User: The target is a DUF4258 domain-containing protein from Rhodocyclales.

Target sequence: MTPIESFPPSEHQARQWMQEAAEGRRRLLFSLHAEERMQQRKIGRRQIIQVLRTGTVSEPLHQDVRGDWRCNVSGRSAGMRLTVGVVLKQKPDGAWVVVATAFEGE

Starting nanobody, numbered sequentially: QVQLQESGGGLVQAGDSLRLSCTTSGSKLSFDVMGWFRQAPGEEREFGASIFSDGSTRYADSVKGRFTISRDNAKNTVYLQMNSLKAEDTAVYYCAAAYDDPGDGGFGPEYWGQGTQVTVSS

Computed backbone of the complex, before any changes:
């Protein structure tokens, strides 16, 4: 049984979880919507992962319509400033990081 | 184009009840989740309640037991029944809706109304 992580996380904890996900130490998922946006906007998974690893929270943690916790993280990758919309899901095996959308700019 | 319109806000006394309505219109009317948020002056927008297509509901602790979310699919309307109102419930109340994304968690676009003011005087 994994430890139950507290919700909502602090911004610092959210950054740690995103870094862990980018490095394969935490579950990372891409929603269908995110994959469609990435294809439309020509954003690669590698660029998303770099932003998760090194980016800065650009829209603070808040709850979405479902009551799930969500934030934006922004950073540069391959000469492009990208924003990645992330949902943090509380699961029995720990928090999952879900990429919900991605776009150029902030 | 999806549109959400809130109504039913106003000025009431502490202890009173008030029912908010949110009517949806547009090209697709069967949202997978609808909910209510509120924003008090100088505060960030706060989750209040949501209702899912299967009828299940979710509430913030601050309103649990006093507020009830419900929906009437024939009228494309979601309601927030607010009982035992307190001064701290004073806020602009926003309706929101979303469709499921087939991935985990349903992260499609969210749609928002323009808000309705609720003021609770003591």
């Amino acid at each position: 049984m994994t430890p139950i992580e507290s919700f909502p996380p602090s911004e610092h904890q959210a950054r740690q979880w995103m870094q862990e996900a980018a490095e394969g130490r935490r579950r990372l998922l891409f929603s269908l919507h995110a994959e469609e946006r990435m294809q439309q906007r020509k954003i690669g998974r590698r660029q998303i992962i770099q932003v998760l690893r090194t980016g800065t929270v650009s829209e603070p943690l808040h709850q979405d319509v479902r009551g799930d916790w969500r934030c934006n993280v922004s950073g540069r990758s391959a000469g492009m400033r990208l924003t990645v919309g992330v949902v943090l899901k509380q699961k029995p095996d720990g928090a999952w990081v879900v990429v919900a959308t991605a776009f150029e700019g902030e | 184009q999806v549109q959400l319109q809130e109504s039913g806000g106003g000025l009431v006394q502490a202890g009173d009840s008030l029912r908010l309505s949110c009517t949806t219109s547009g090209s697709k009317l069967s949202f997978d989740v609808m909910g209510w948020f509120r924003q008090a002056p100088g505060e960030e927008r706060e989750f209040g309640a949501s209702i899912f297509s299967d009828g299940s509901t979710r509430y913030a602790d601050s309103v649990k037991g006093r507020f009830t979310i419900s929906r009437d699919n024939a009228k494309n309307t979601v309601y927030l029944q607010m009982n035992s109102l307190k001064a701290e419930d004073t806020a602009v109340y926003y309706c929101a809706a979303a469709y499921d994304d087939p991935g985990d968690g349903g992260f499609g676009p969210e749609y928002w109304g323009q808000g309705t003011q609720v003021t609770v005087s003591s």

Expert: All structures and outcomes here are computed predictions, not measurements.

User: In the binder, F52 (CDR2) packs on target R66. In CDR3, D101 grazes target H33 and G105's backbone hydrogen-bonds to target R66. Is predicted binding tighter or looser after F52Y+D101T+G105I?

Expert: Looser, so the starting design remains the parent. Y52 keeps R66, T101 grazes target L32, and I105 packs on target L29, K89 and V98. However, binder F107 loses its packing, suggesting that the loop shifts at a cost.

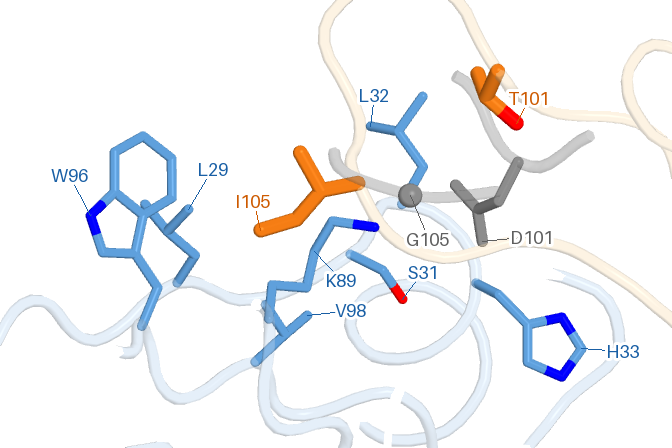
G105I and D101T near target L29, L32, H33 and V98, with old side chains gray, new ones orange and the target blue. These views use one predicted model apiece and draw its polar contacts as dashes; some don't hold up in repeat predictions, and the text doesn't count them.

User: Binder F107 packs on target V87 and A100. Is F107A expected to outperform the parent?

Expert: Yes, and it becomes the parent. A107 only brushes target R66 and R70, while binder D101 gains packing on target S31. Removing the bulky ring may let CDR3 settle better.

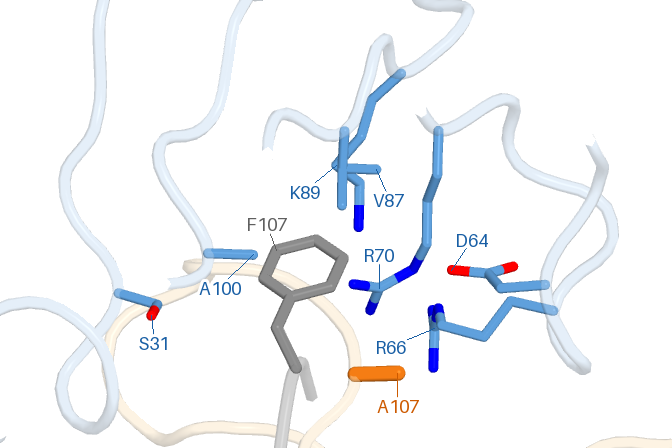
F107A near target R70, V87 and A100.

User: Binder R58 bonds to target R66's backbone and forms a salt bridge with D68. Binder A98 and G105 graze target V65 and V98, respectively. Is R58K+A98I+G105L a predicted improvement?

Expert: Yes, and all three carry forward. K58 gives up both bonds, but I98 packs on V65, and L105 packs on target L29 and V98 and bonds through its backbone to K89. Binder D32 replaces D100 as target R66's salt-bridge partner. Added hydrophobic packing plausibly helps, though no substitution is isolated.

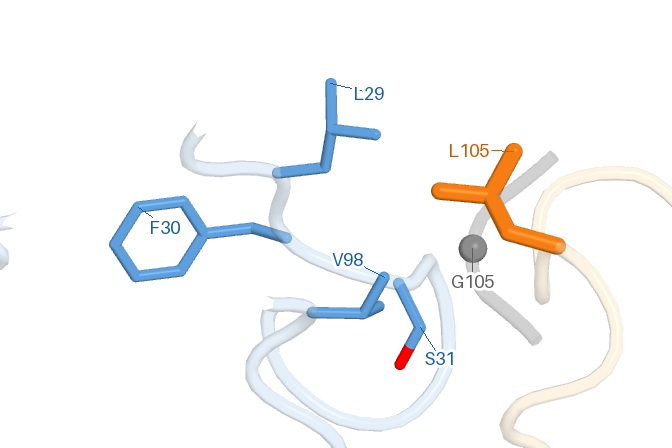
G105L near target L29 and V98.

User: Binder F52 rests on target R66, L105 on target L29 and V98, and G108's backbone bonds to target R70. Tighter or looser after F52L+L105Q+G108F?

Expert: Far looser, as predicted, with no reliable pose. Lost packing or crowding at 108 could be responsible.

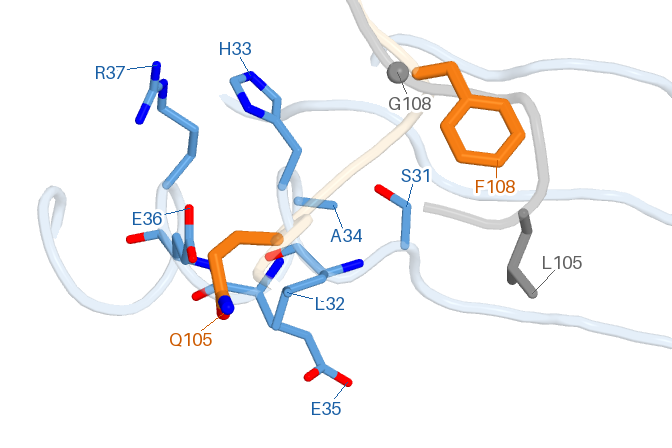
L105Q and G108F on the parent's pose, near target S31, L32 and H33.

User: Binder D32 (CDR1) and F52 both engage target R66, and S50 brushes target V65. Does D32V+S50W+F52E outperform the parent?

Expert: No, it is predicted to underperform badly, and its placement is uncertain. R66 loses both its counter-charge and its aromatic partner, which glutamate may not replace.

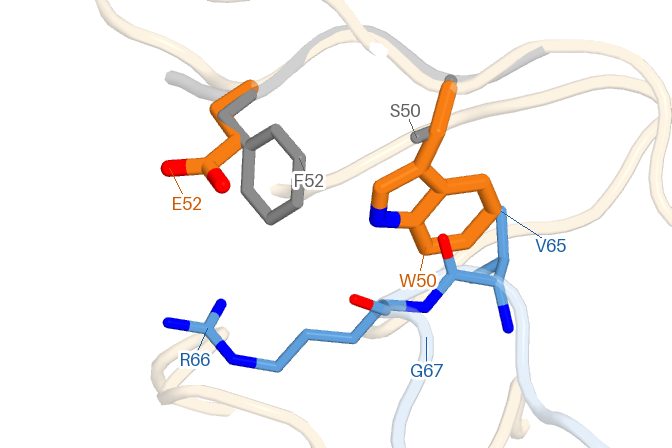
F52E and S50W on the parent's pose, near target V65 and R66.

User: Binder I98 packs on target V65, D104 bonds to the backbone of target L32 and H33, and P109 packs on H33. Would I98Y+D104F+P109S be an improvement?

Expert: No, a large predicted setback, without a dependable pose. Phenylalanine cannot make aspartate's side-chain hydrogen bonds, and serine may relax the loop.

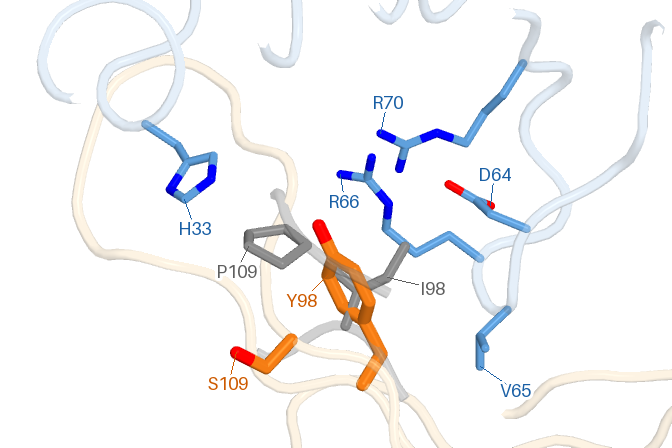
I98Y and P109S near target H33 and V65.

User: Binder K28 has no steady contact, and P102 grazes target L32. Binder E110 bonds to target V65's backbone but sits against the like-charged D64. Tighter or looser with K28T+P102G+E110Y?

Expert: Tighter in the prediction, making this the parent. Y110 keeps the bond and packs on target D64, V65 and R70. T28 stays clear and G102 still grazes L32, while binder D101 takes over from G103 and D104 in bonding to the backbone of target L32 and H33. Relieving charge repulsion probably helps, though the loop's rearrangement may too.

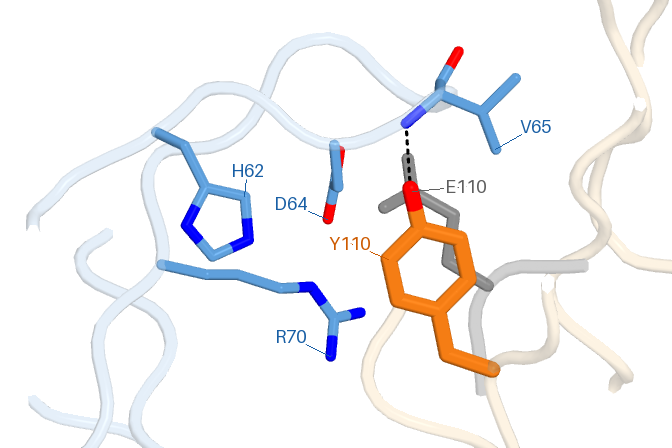
E110Y near target D64, V65 and R70.

User: Binder F52 lies on target R66, D101 holds target L32 and H33, and G106's backbone bonds to target R70. Does F52W+D101E+G106K beat the parent?

Expert: No, predicted binding is much weaker, with no clear arrangement. All three residues grow, and lysine may be repelled by R70.

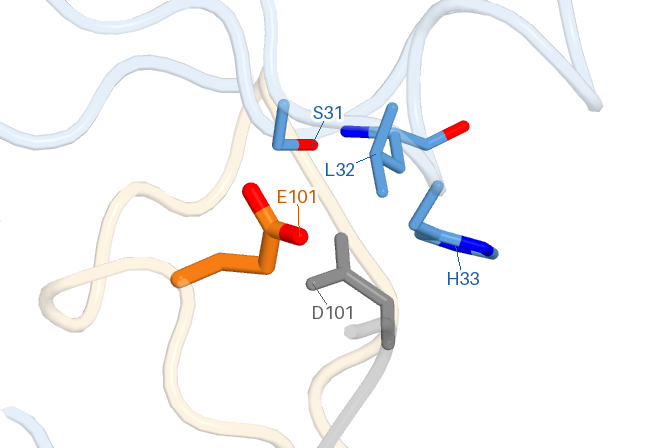
D101E on the parent's pose, near target L32 and H33.

User: Binder D32 and F52 contact target R66, and G102 skims target L32. Is D32S+F52L+G102K an improvement?

Expert: No, it is predicted to be far worse and does not dock convincingly. Removing both R66's acidic partner and the ring is a plausible cause.

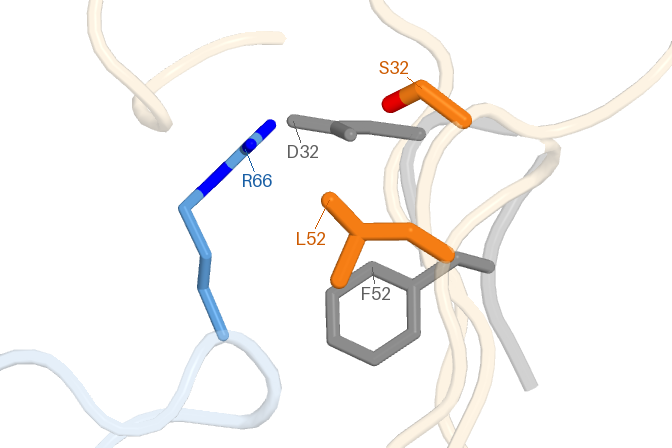
D32S and F52L near target R66.

User: Binder G108 only brushes target H33. Tighter or looser after G108N?

Expert: Much looser, by prediction, and the pose becomes unreliable. So faint a contact doesn't explain this. The loop may need glycine's small size or backbone freedom.

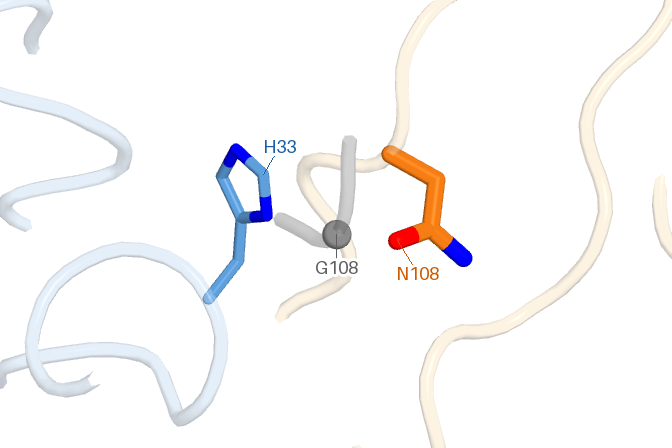
G108N near target H33.

User: Binder D32 pairs with target R66, and L105 packs on target L29, S31 and V98. Binder A107 packs on target A100 and bonds through its backbone to S31. Does D32L+L105S+A107P outperform the parent?

Expert: No, it falls far short in the prediction, with no settled pose. It removes a charge, a hydrophobic side chain and a backbone NH, and any could matter.

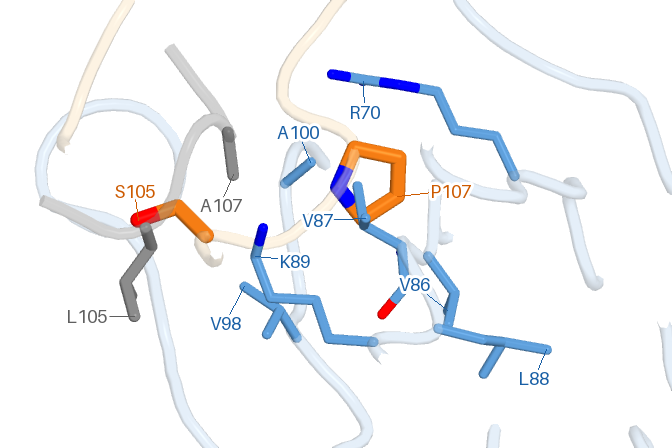
L105S and A107P on the parent's pose, near target V87, V98 and A100.

User: Besides that packing, binder L105 bonds through its backbone to target K89. Is L105N alone an improvement?

Expert: No, a predicted step backward. N105 keeps the bond but loses the packing on target L29, S31 and V98. This largely hydrophobic strand surface seems to prefer leucine to a similarly sized polar residue.

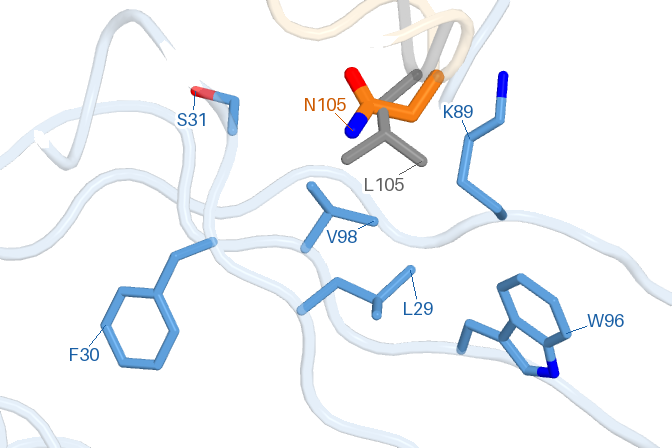
L105N near target L29, K89 and V98.

User: Binder L105 covers that surface, A107 meets target S31 and A100, and G108 skims target H33. Tighter or looser with L105D+A107T+G108Y?

Expert: Far looser is the prediction, with no trustworthy placement. It puts a charge against hydrophobic residues and replaces G108, and either may be enough.

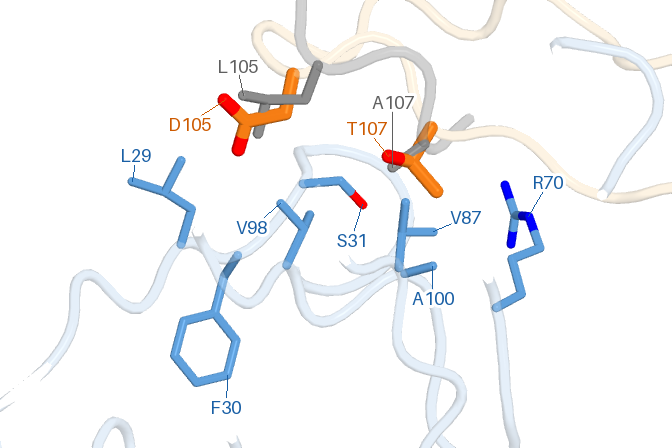
L105D and A107T near target L29, V98 and A100.

User: Binder D101 bonds to target L32 and H33, G103 grazes L32, and L105 packs on target L29 and V98. Does D101E+G103L+L105Q outperform the parent?

Expert: No, predicted binding is far poorer. E101 still packs on both residues but bonds only to H33, and L103 finds no steady partner. Q105 contacts target K89 and gains a hydrogen bond to K91, which apparently cannot offset the lost bond and hydrophobic packing.

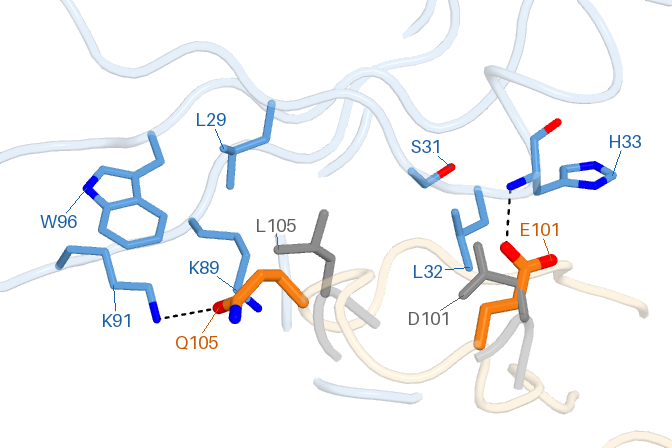
L105Q and D101E near target L32, H33, K89 and K91.

User: Binder D101 grips target L32 and H33, which G102 and G108 respectively brush. Is D101Y+G102P+G108N an improvement?

Expert: No, a large predicted decline, leaving the pose unresolved. G108N does similar damage alone, so this says little about the other two.

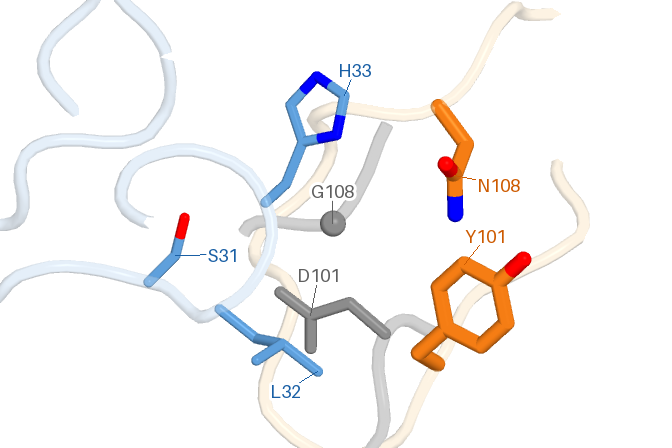
D101Y and G108N near target L32 and H33.

User: Binder K58 lightly touches target R66 and G67. Tighter or looser after K58Y?

Expert: Neither, really: predicted binding is similar, and the parent stays. Y58 makes no steady contact, suggesting that this position is now peripheral.

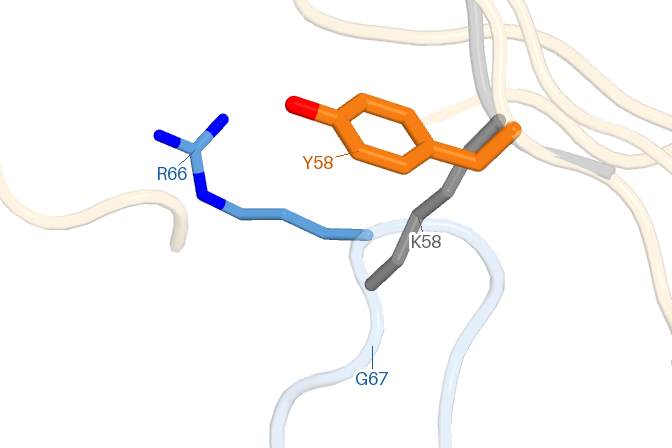
K58Y near target R66 and G67.

User: Binder D101 and G108 meet target H33, and L105 rests on target L29 and V98. Does D101S+L105A+G108P beat the parent?

Expert: No, it is predicted to do far worse, with no credible docking. Shorter side chains may fail to reach their partners, and proline restricts the backbone where glycine leaves it free.

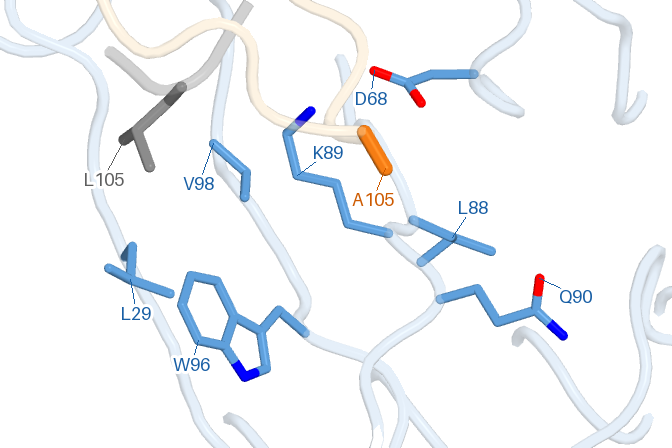
L105A on the parent's pose, near target L29, K89 and V98.

User: Binder S50 grazes target V65, D101 bonds to target L32 and H33, and P109 packs on H33. Is S50L+D101N+P109Y an improvement?

Expert: No, predicted binding drops sharply and the placement is doubtful. Crowding or losing proline's rigidity could explain it, but the causes cannot be separated.

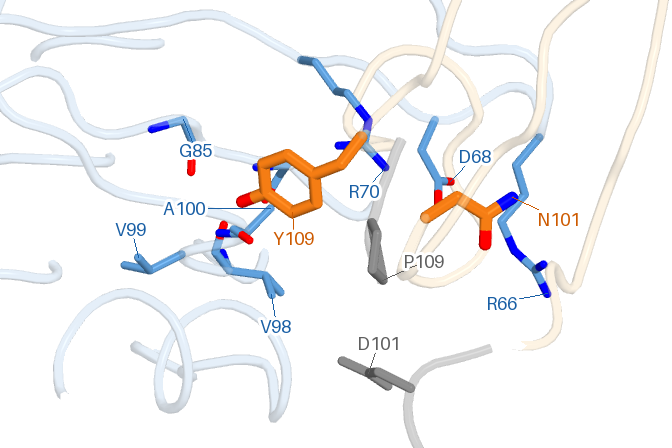
P109Y and D101N on the parent's pose, with target R70, V87 and A100 drawn.

User: Which design is best overall, and what does this target want?

Expert: The best carries K28T+R58K+A98I+P102G+G105L+F107A+E110Y. It has a confidently modelled interface and is predicted to bind far better than the start.

Final sequence: QVQLQESGGGLVQAGDSLRLSCTTSGSTLSFDVMGWFRQAPGEEREFGASIFSDGSTKYADSVKGRFTISRDNAKNTVYLQMNSLKAEDTAVYYCAAIYDDGGDLGAGPYYWGQGTQVTVSS

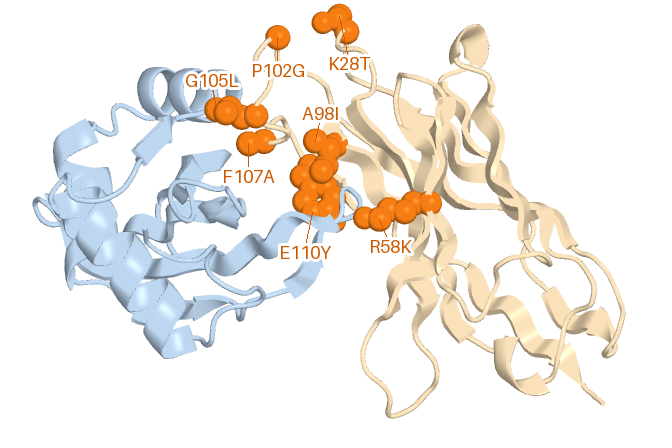
The final complex, with the target pale blue, the binder pale orange and substituted side chains as orange spheres.

The predictions favor hydrophobic cover for target V65 from binder V33, F37, A96, I98 and Y110, with an acid at binder 32 and an aromatic ring at 52 for target R66. Along the target's strands, they favor leucine at binder 105 against L29 and V98, and a small residue at 107 beside A100. Binder D101 and P109 hold the helix at target L32 and H33, while the binder's backbone at 105, 106 and 107 bonds to target K89, R70 and S31.

They argue against a polar residue at binder 105, phenylalanine at 107 and replacing G108, each supported by a single substitution. Avoiding an acid beside target D64 also looks sensible, though that preference, like those at binder 32, 52, 98, 101 and 109, rests on combined changes.